# Reshaping a helical minibinder against contactin-5

The target, an Ig-like C2-type domain of mouse contactin-5: PKIEVHFPFTVTAAKGTTVKMECFALGNPVPTITWMKVNGYIPSKSRLRKSQAVLEIPNLQLDDAGIYECTAENSRGKNSFRGQLQ

The starting design, a 78-residue minibinder: MIIVRILIRILRILKRIIRRRDKYLPRDTIRNIIDVIEASQRRLRDVLRNPRYSPREIRRIARRVRRTIYRIIRFIFA

Backbone model:
Amino acid sequence: PKIEVHFPFTVTAAKGTTVKMECFALGNPVPTITWMKVNGYIPSKSRLRKSQAVLEIPNLQLDDAGIYECTAENSRGKNSFRGQLQ
Amino acid sequence: MIIVRILIRILRILKRIIRRRDKYLPRDTIRNIIDVIEASQRRLRDVLRNPRYSPREIRRIARRVRRTIYRIIRFIFA
């Protein structure tokens, strides 16, 4: 599958704001989107929108910063994108 | 910025086409394509609204959307 719209390589957001990171992929079969934080965990306060294609992190704190990865996967393969939240 | 507006219009036309193909495609496939179209339109509208985009970045975004449009067309007609 191909990730058609994704969050930028660098996401800059202010403490206390809400960030939305997008990862929309096209594929046949329809790909499954999953998220991970490199060397850590996705914050438990996070919400997934639009069939997991949007990762929403409310009330940003300094410990939410890090490298985030979305993966689009179906039976034909997978594709990933990484970017940094600051 | 003419190319950005043209791409938004093309995406609108594609969305109309895919909705008319509901008899030939699974519902989740149609939803997937529509979601990608709408996300692409949001990105392009952000470019029009936000003067912080450099000309180089605008060209990169436009090229990516053109590739997405081509892949959608192949998906519909393949």

The site lies across the target's strands and adjoining loops. Target V5, F24, A25 and L26, with V30 in a loop, offer hydrophobic surface. Around them sit charged K2, E4, E22 and K50, and polar N28 and S51. The binder meets this face with its second and third helices.

All structures and effects described here are computed, not measured. Mutation positions always refer to the binder, and each variant is built on, and compared with, the best design so far.

## 1. Positions 40, 68 and 75

With S to L at position 40, T to S at 68 and F to L at 75, predicted binding improves. Where serine only grazes target V5, L40 packs against it. S68 keeps the hydrogen bond to target E4, and L75 moves from the target's G27 and N28 onto L26. Better hydrophobic pairing is a plausible cause, though the contributions cannot be separated. All three mutations are carried forward.

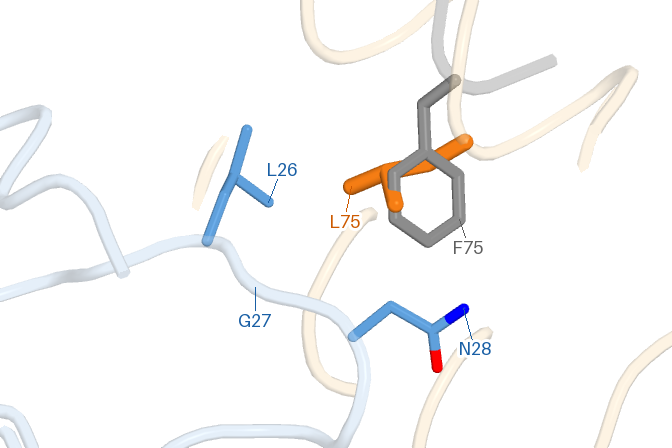
F to L at position 75, with the old side chain in gray, the new one in orange and target L26, G27 and N28 in blue. Here and below, any dashes link polar atoms that lie close in one sampled model; the description keeps to bonds found in a majority of the models.

## 2. Positions 38, 43, 68 and 71

When E to I at position 38, R to T at 43, S to L at 68 and R to D at 71 are introduced, predicted binding weakens sharply. No reliable pose emerges, so I can only reason from the old contacts. Binder S68 and R71 both engage target E4. Leucine cannot supply the hydrogen bond, and aspartate would replace a salt bridge with repulsion.

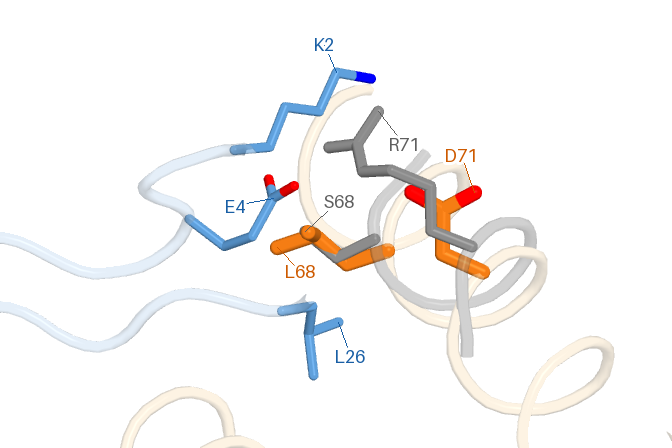
R to D at position 71 and S to L at 68, with target K2, E4 and L26.

## 3. Positions 31, 35, 36 and 71

Together, R to A at position 31, D to Y at 35, V to I at 36 and R to F at 71 produce a predicted loss in binding. Y35 hydrogen-bonds to target E22 and I36 reaches target A25, but F71 trades the salt bridge with target E4 for packing on L26. The pose shifts, and binder N32 loses its hydrogen bond to the target's A25 backbone. The new contacts apparently do not compensate.

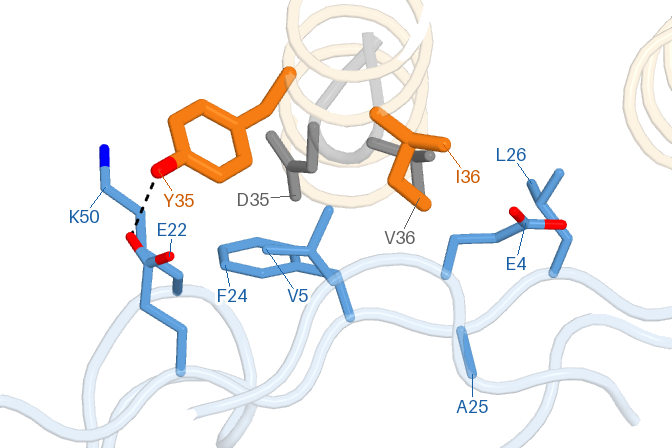
V to I at position 36 and D to Y at 35, with target E4, E22, F24, A25 and L26.

## 4. Positions 32, 35, 42 and 71

The variant with N to D at position 32, D to L at 35, R to M at 42 and R to H at 71 is expected to bind less well. L35 adds packing on target K50, but the salt bridges to target E22 and E4 both disappear, although H71 still hydrogen-bonds to E4. D32, lacking asparagine's donor group, loses the bond to target A25. These polar losses may explain the decline.

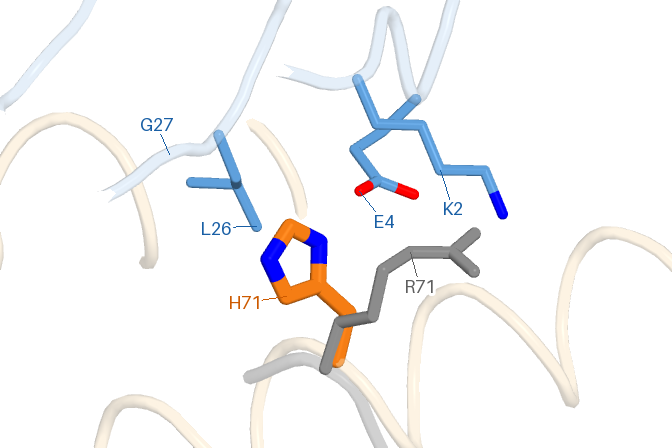
R to H at position 71, with target K2, E4, L26 and G27.

## 5. Positions 32, 43 and 72

Upon N to W at position 32, R to L at 43 and I to L at 72, the complex is predicted to form less readily. W32 keeps the hydrogen bond to target A25 and spreads onto the target's I33 and S51, while L72 settles against target L26. The visible loss is binder R43's bond to the target's H6 backbone, and the contacts leave the cause uncertain.

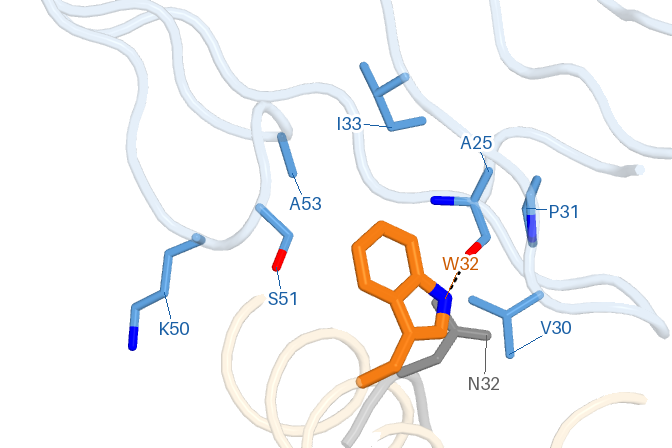
N to W at position 32, with target A25, V30, I33 and S51.

## 6. Positions 28, 32 and 71

With D to N at position 28, N to S at 32 and R to Q at 71, the modelled association deteriorates. Position 28 skims target V30 either way. The shorter S32 retains packing on V30 but misses the target's A25 backbone, and neutral Q71 only brushes target E4 and L26. Losing the salt bridge probably contributes.

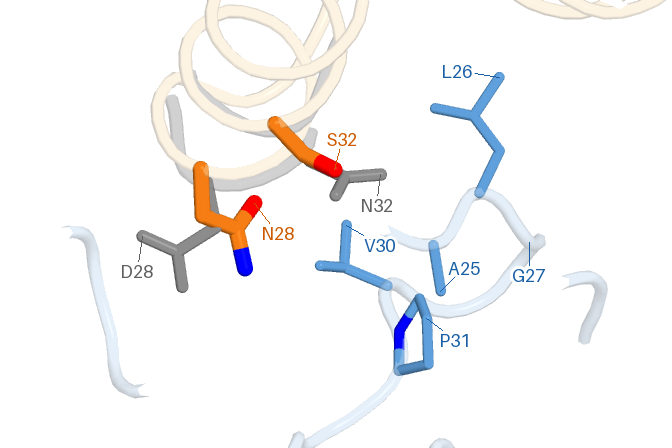
N to S at position 32 and D to N at 28, with target A25, L26 and V30.

## 7. Positions 32, 36, 43 and 72

When N to S at position 32, V to I at 36, R to G at 43 and I to V at 72 go in, predicted binding weakens. Here serine reaches the target's A25 backbone but leaves V30. I36 adds contact with A25, and binder D35 gains a salt bridge to target K50. G43 gives up the bond to target H6, and glycine may also loosen the helix.

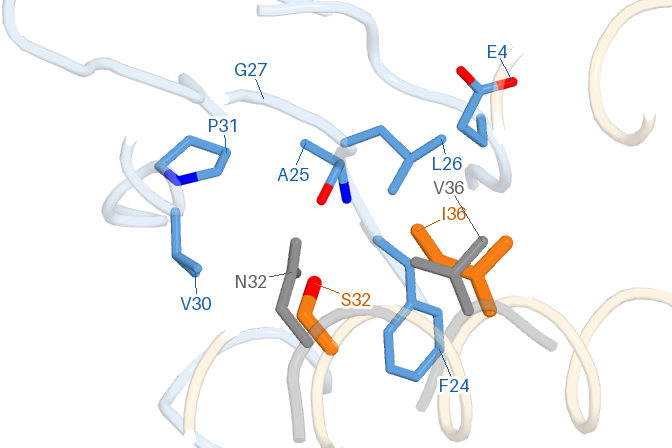
V to I at position 36 and N to S at 32, with target E4, F24, A25, L26 and V30.

## 8. Positions 32, 35, 54 and 68

Combining N to Q at position 32, D to Y at 35, S to R at 54 and S to T at 68 produces essentially no change in predicted binding. Y35 covers target F24 and K50, T68 keeps the hydrogen bond to target E4, and R54 sits in a loop without steady target contact. The bonds to the target's A25 and H6 backbones both go, perhaps offset by the added packing. The variant is not kept.

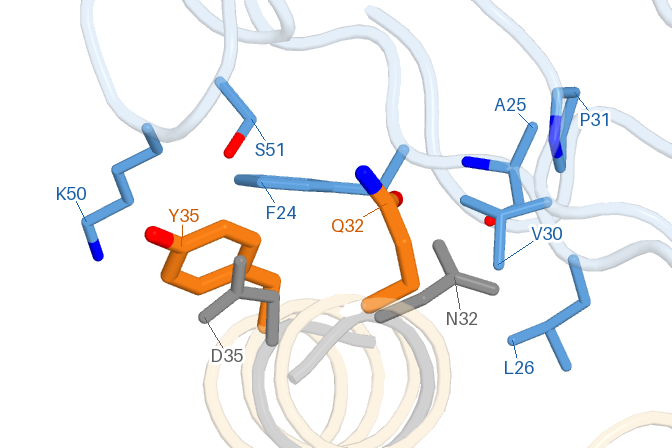
N to Q at position 32 and D to Y at 35, with target F24, A25, V30 and K50.

## 9. Positions 31, 32, 36 and 43

For R to E at position 31, N to V at 32, V to Y at 36 and R to L at 43, the prediction is much weaker binding. V32 and L43 lose the hydrogen bonds to the target backbone. Y36 keeps valine's contacts and adds target A25, yet binder L40 leaves target V5 and binder S68 releases target E4. I suspect the ring is too bulky for this central position.

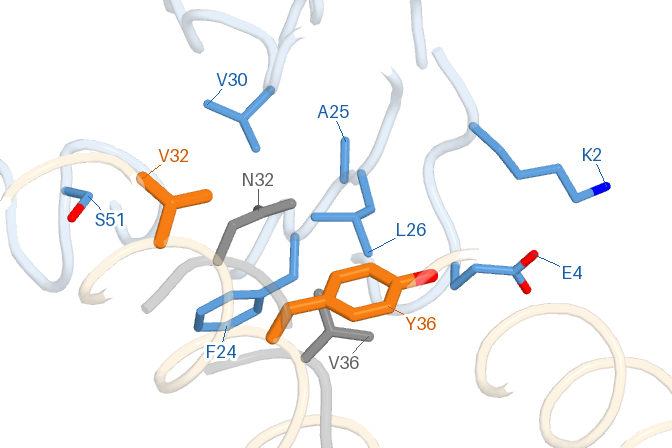
V to Y at position 36 and N to V at 32, with target E4, F24, A25, L26 and V30.

## 10. Positions 35, 38, 39 and 71

Upon D to P at position 35, E to V at 38, A to G at 39 and R to Q at 71, the complex is expected to form far less readily. It has no trustworthy pose to inspect. Proline and glycine probably destabilize the second helix just where it rests on target F24 and V5, and glutamine cannot form a salt bridge with target E4.

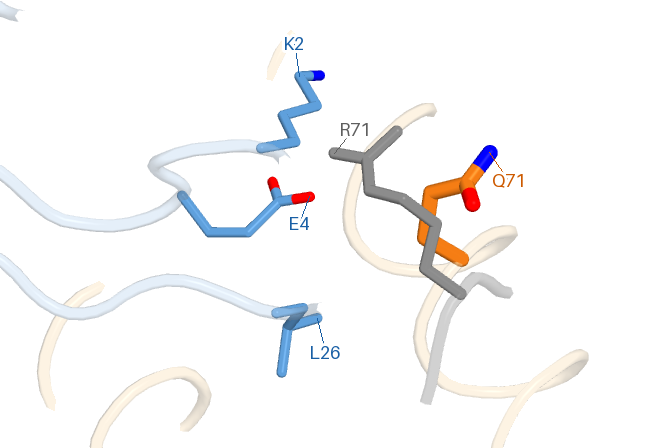
R to Q at position 71, with target K2, E4 and L26.

## 11. Positions 33, 39, 42 and 43

With I to K at position 33, A to R at 39, and R to M at both 42 and 43, predicted association worsens. R39 takes over the salt bridge to target E22 that M42 abandons. However, M43 drops the bond to target H6, and binder L40 comes off target V5. The long arginine may crowd a spot that suits alanine.

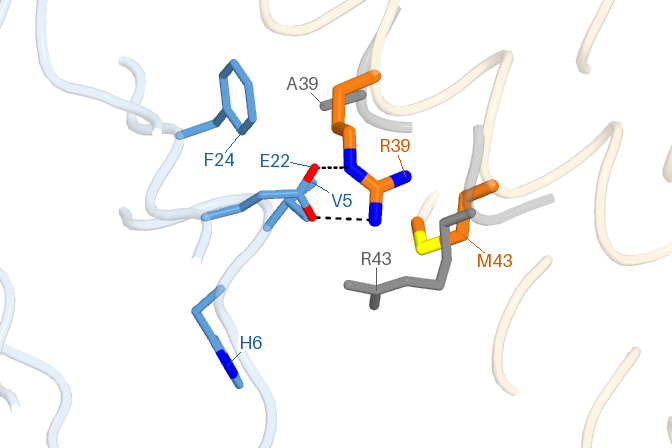
A to R at position 39 and R to M at 43, with target V5, H6, E22 and F24.

## 12. Positions 38, 40, 42 and 71

When E to R at position 38, L to F at 40, R to V at 42 and R to L at 71 are introduced, computed binding falls steeply. F40 packs on target E4 and V5, but both of the target's glutamates, E4 and E22, lose their arginine partners. R38 also brings positive charge near target K50. Poor charge matching is the likely problem.

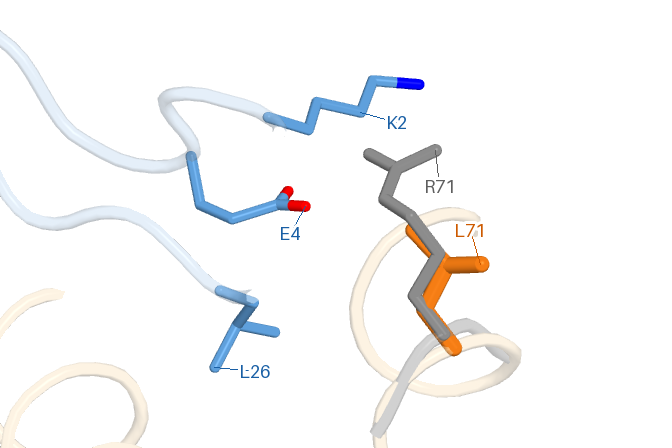
R to L at position 71, with target K2, E4 and L26.

## 13. Positions 28, 32, 35 and 40

Together, D to F at position 28, N to R at 32, D to A at 35 and L to N at 40 produce a large predicted loss. The variant finds no convincing pose, so any explanation is tentative. F28 and R32 add bulk near target V30, while polar N40 is a poor match for target V5.

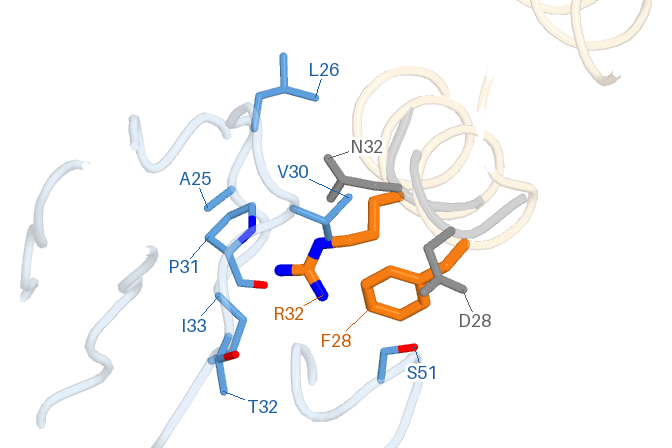
N to R at position 32 and D to F at 28, laid onto the earlier design's pose, with target A25, L26, V30 and P31.

## 14. Positions 40, 42 and 68

The variant with L to K at position 40, R to I at 42 and S to P at 68 is predicted to bind far more weakly. K40 still lies on target V5 and hydrogen-bonds to the E4 backbone, but I42 loses target E22. P68 cannot hydrogen-bond to E4 and may distort the third helix, which would fit binder L75 leaving target L26.

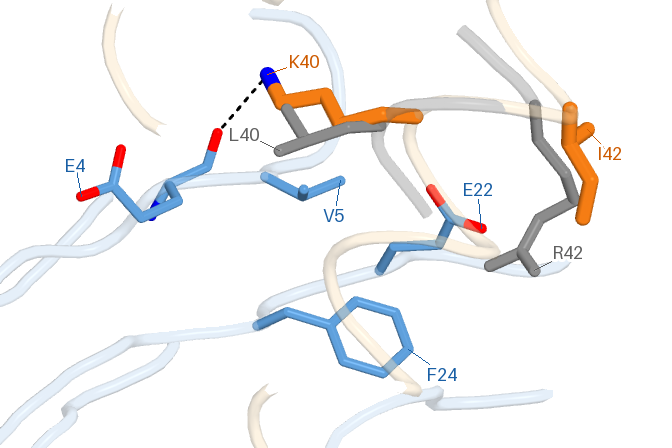
L to K at position 40 and R to I at 42, with target E4, V5, E22 and F24.

## 15. Positions 4, 29, 35 and 65

Upon V to P at position 4, T to L at 29, D to L at 35 and V to T at 65, the complex is predicted to form more readily. L29 packs on target V30, which threonine only grazes. L35 lies against target F24 and K50, and probably suits the aromatic ring better than a carboxylate does. Its earlier appearance, in variant 4, came with the loss of both salt bridges. P4 and T65 make no steady target contact, and binder R43's bond to target H6 is lost despite the gain. All four mutations are carried forward.

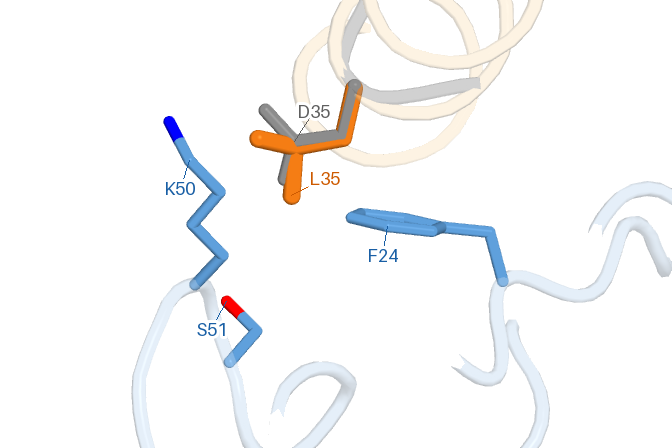
D to L at position 35, with target F24, K50 and S51.

## 16. Positions 2, 18, 64 and 67

With I to R at position 2, I to A at 18, R to S at 64 and R to E at 67, the modelled association improves. None of these positions holds a steady target contact before or after, so the contacts do not explain the gain. An effect on the binder's fold or overall charge is possible. These mutations are carried forward too.

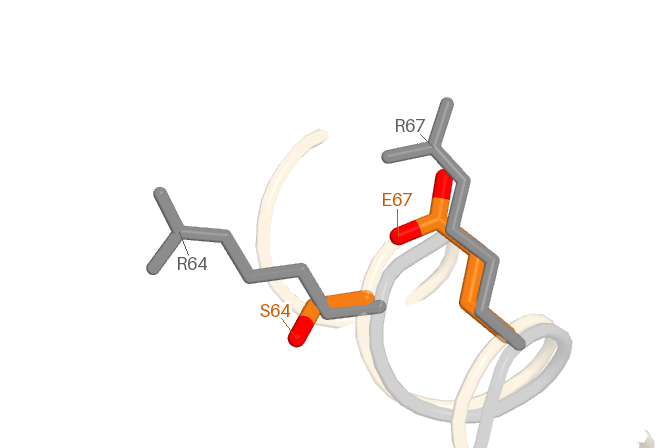
R to S at position 64 and R to E at 67, with no target residue close enough to be drawn.

## 17. Positions 31, 32 and 71

When R to F at position 31, N to Q at 32 and R to Q at 71 are introduced, predicted binding weakens. Q32 preserves the bond to target A25 and adds packing on L26. F31, though, cannot make the hydrogen bond that binder R31 now forms with target S51, and Q71 loses the salt bridge to target E4. The two arginines seem the likelier source of the loss.

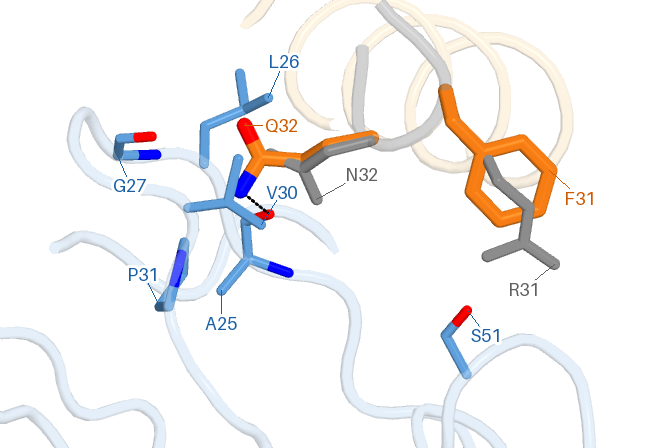
N to Q at position 32 and R to F at 31, with target A25, L26, V30 and S51.

## 18. Positions 28, 29, 35 and 75

Combining D to L at position 28, L to F at 29, L to Y at 35 and L to H at 75 produces a predicted loss in binding. L28 loosens from target V30, while F29 extends to target N28, Y35 keeps target F24 and K50, and H75 touches target L26 and G27. So little is lost that the contacts offer no clear explanation. Leucines may simply fit these patches better than rings.

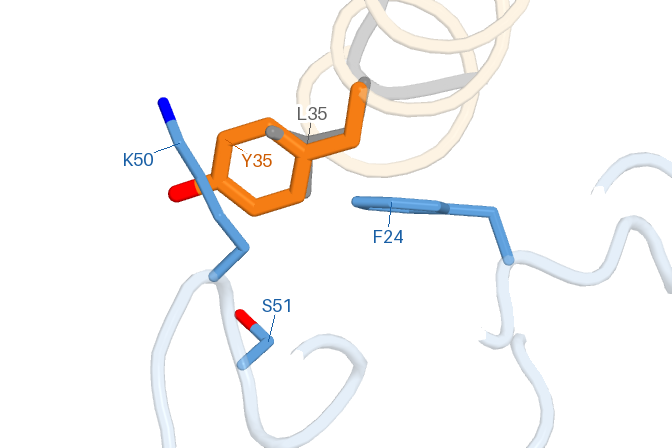
L to Y at position 35, with target F24, K50 and S51.

## What this target wants

The best design overall is variant 16, which also carries the mutations of variants 1 and 15. It has a confidently modelled interface and is predicted to bind far better than the start.

Its sequence: MRIPRILIRILRILKRIARRRDKYLPRDLIRNIILVIEALQRRLRDVLRNPRYSPREIRRIARSTRESIYRIIRLIFA

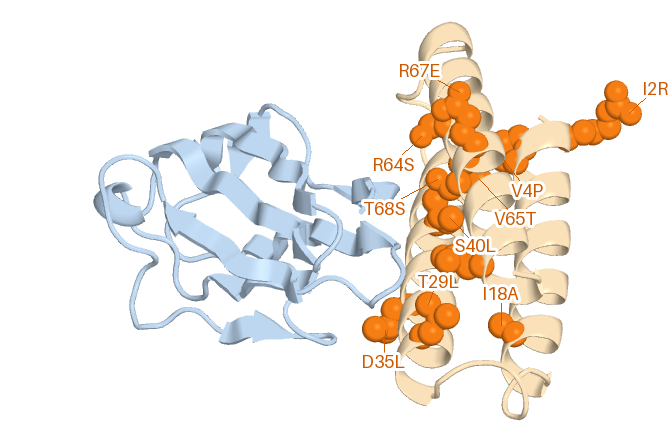
The whole final complex, with the target in pale blue, the binder in pale orange and side chains that differ from the start as orange spheres.

Because mutations always come in groups, these preferences are inferences. The predictions favor an aliphatic face on the binder: L29 on target V30, L35 on target F24 and K50, L40 on target V5, and I72 and L75 on target L26. At its center they favor small side chains, with V36 against target E4, F24 and L26, and A39 against target V5 and F24.

Around that face they favor arginine at binder positions 42 and 71, paired with target E22 and E4. Every variant that replaces either is predicted to bind worse, even though each arginine lies near a target lysine. A small hydroxyl side chain at 68, serine or threonine, also suits target E4. Binder N32 bonds to the target's A25 backbone and binder R31 to target S51, although glutamine at 32 appears tolerable, and binder R43's backbone bond seems dispensable.

The predictions disfavor proline or glycine in the contacting helices, larger residues at 36 and 39, polar or aromatic replacements for L40, and added packing that comes at the cost of a salt bridge.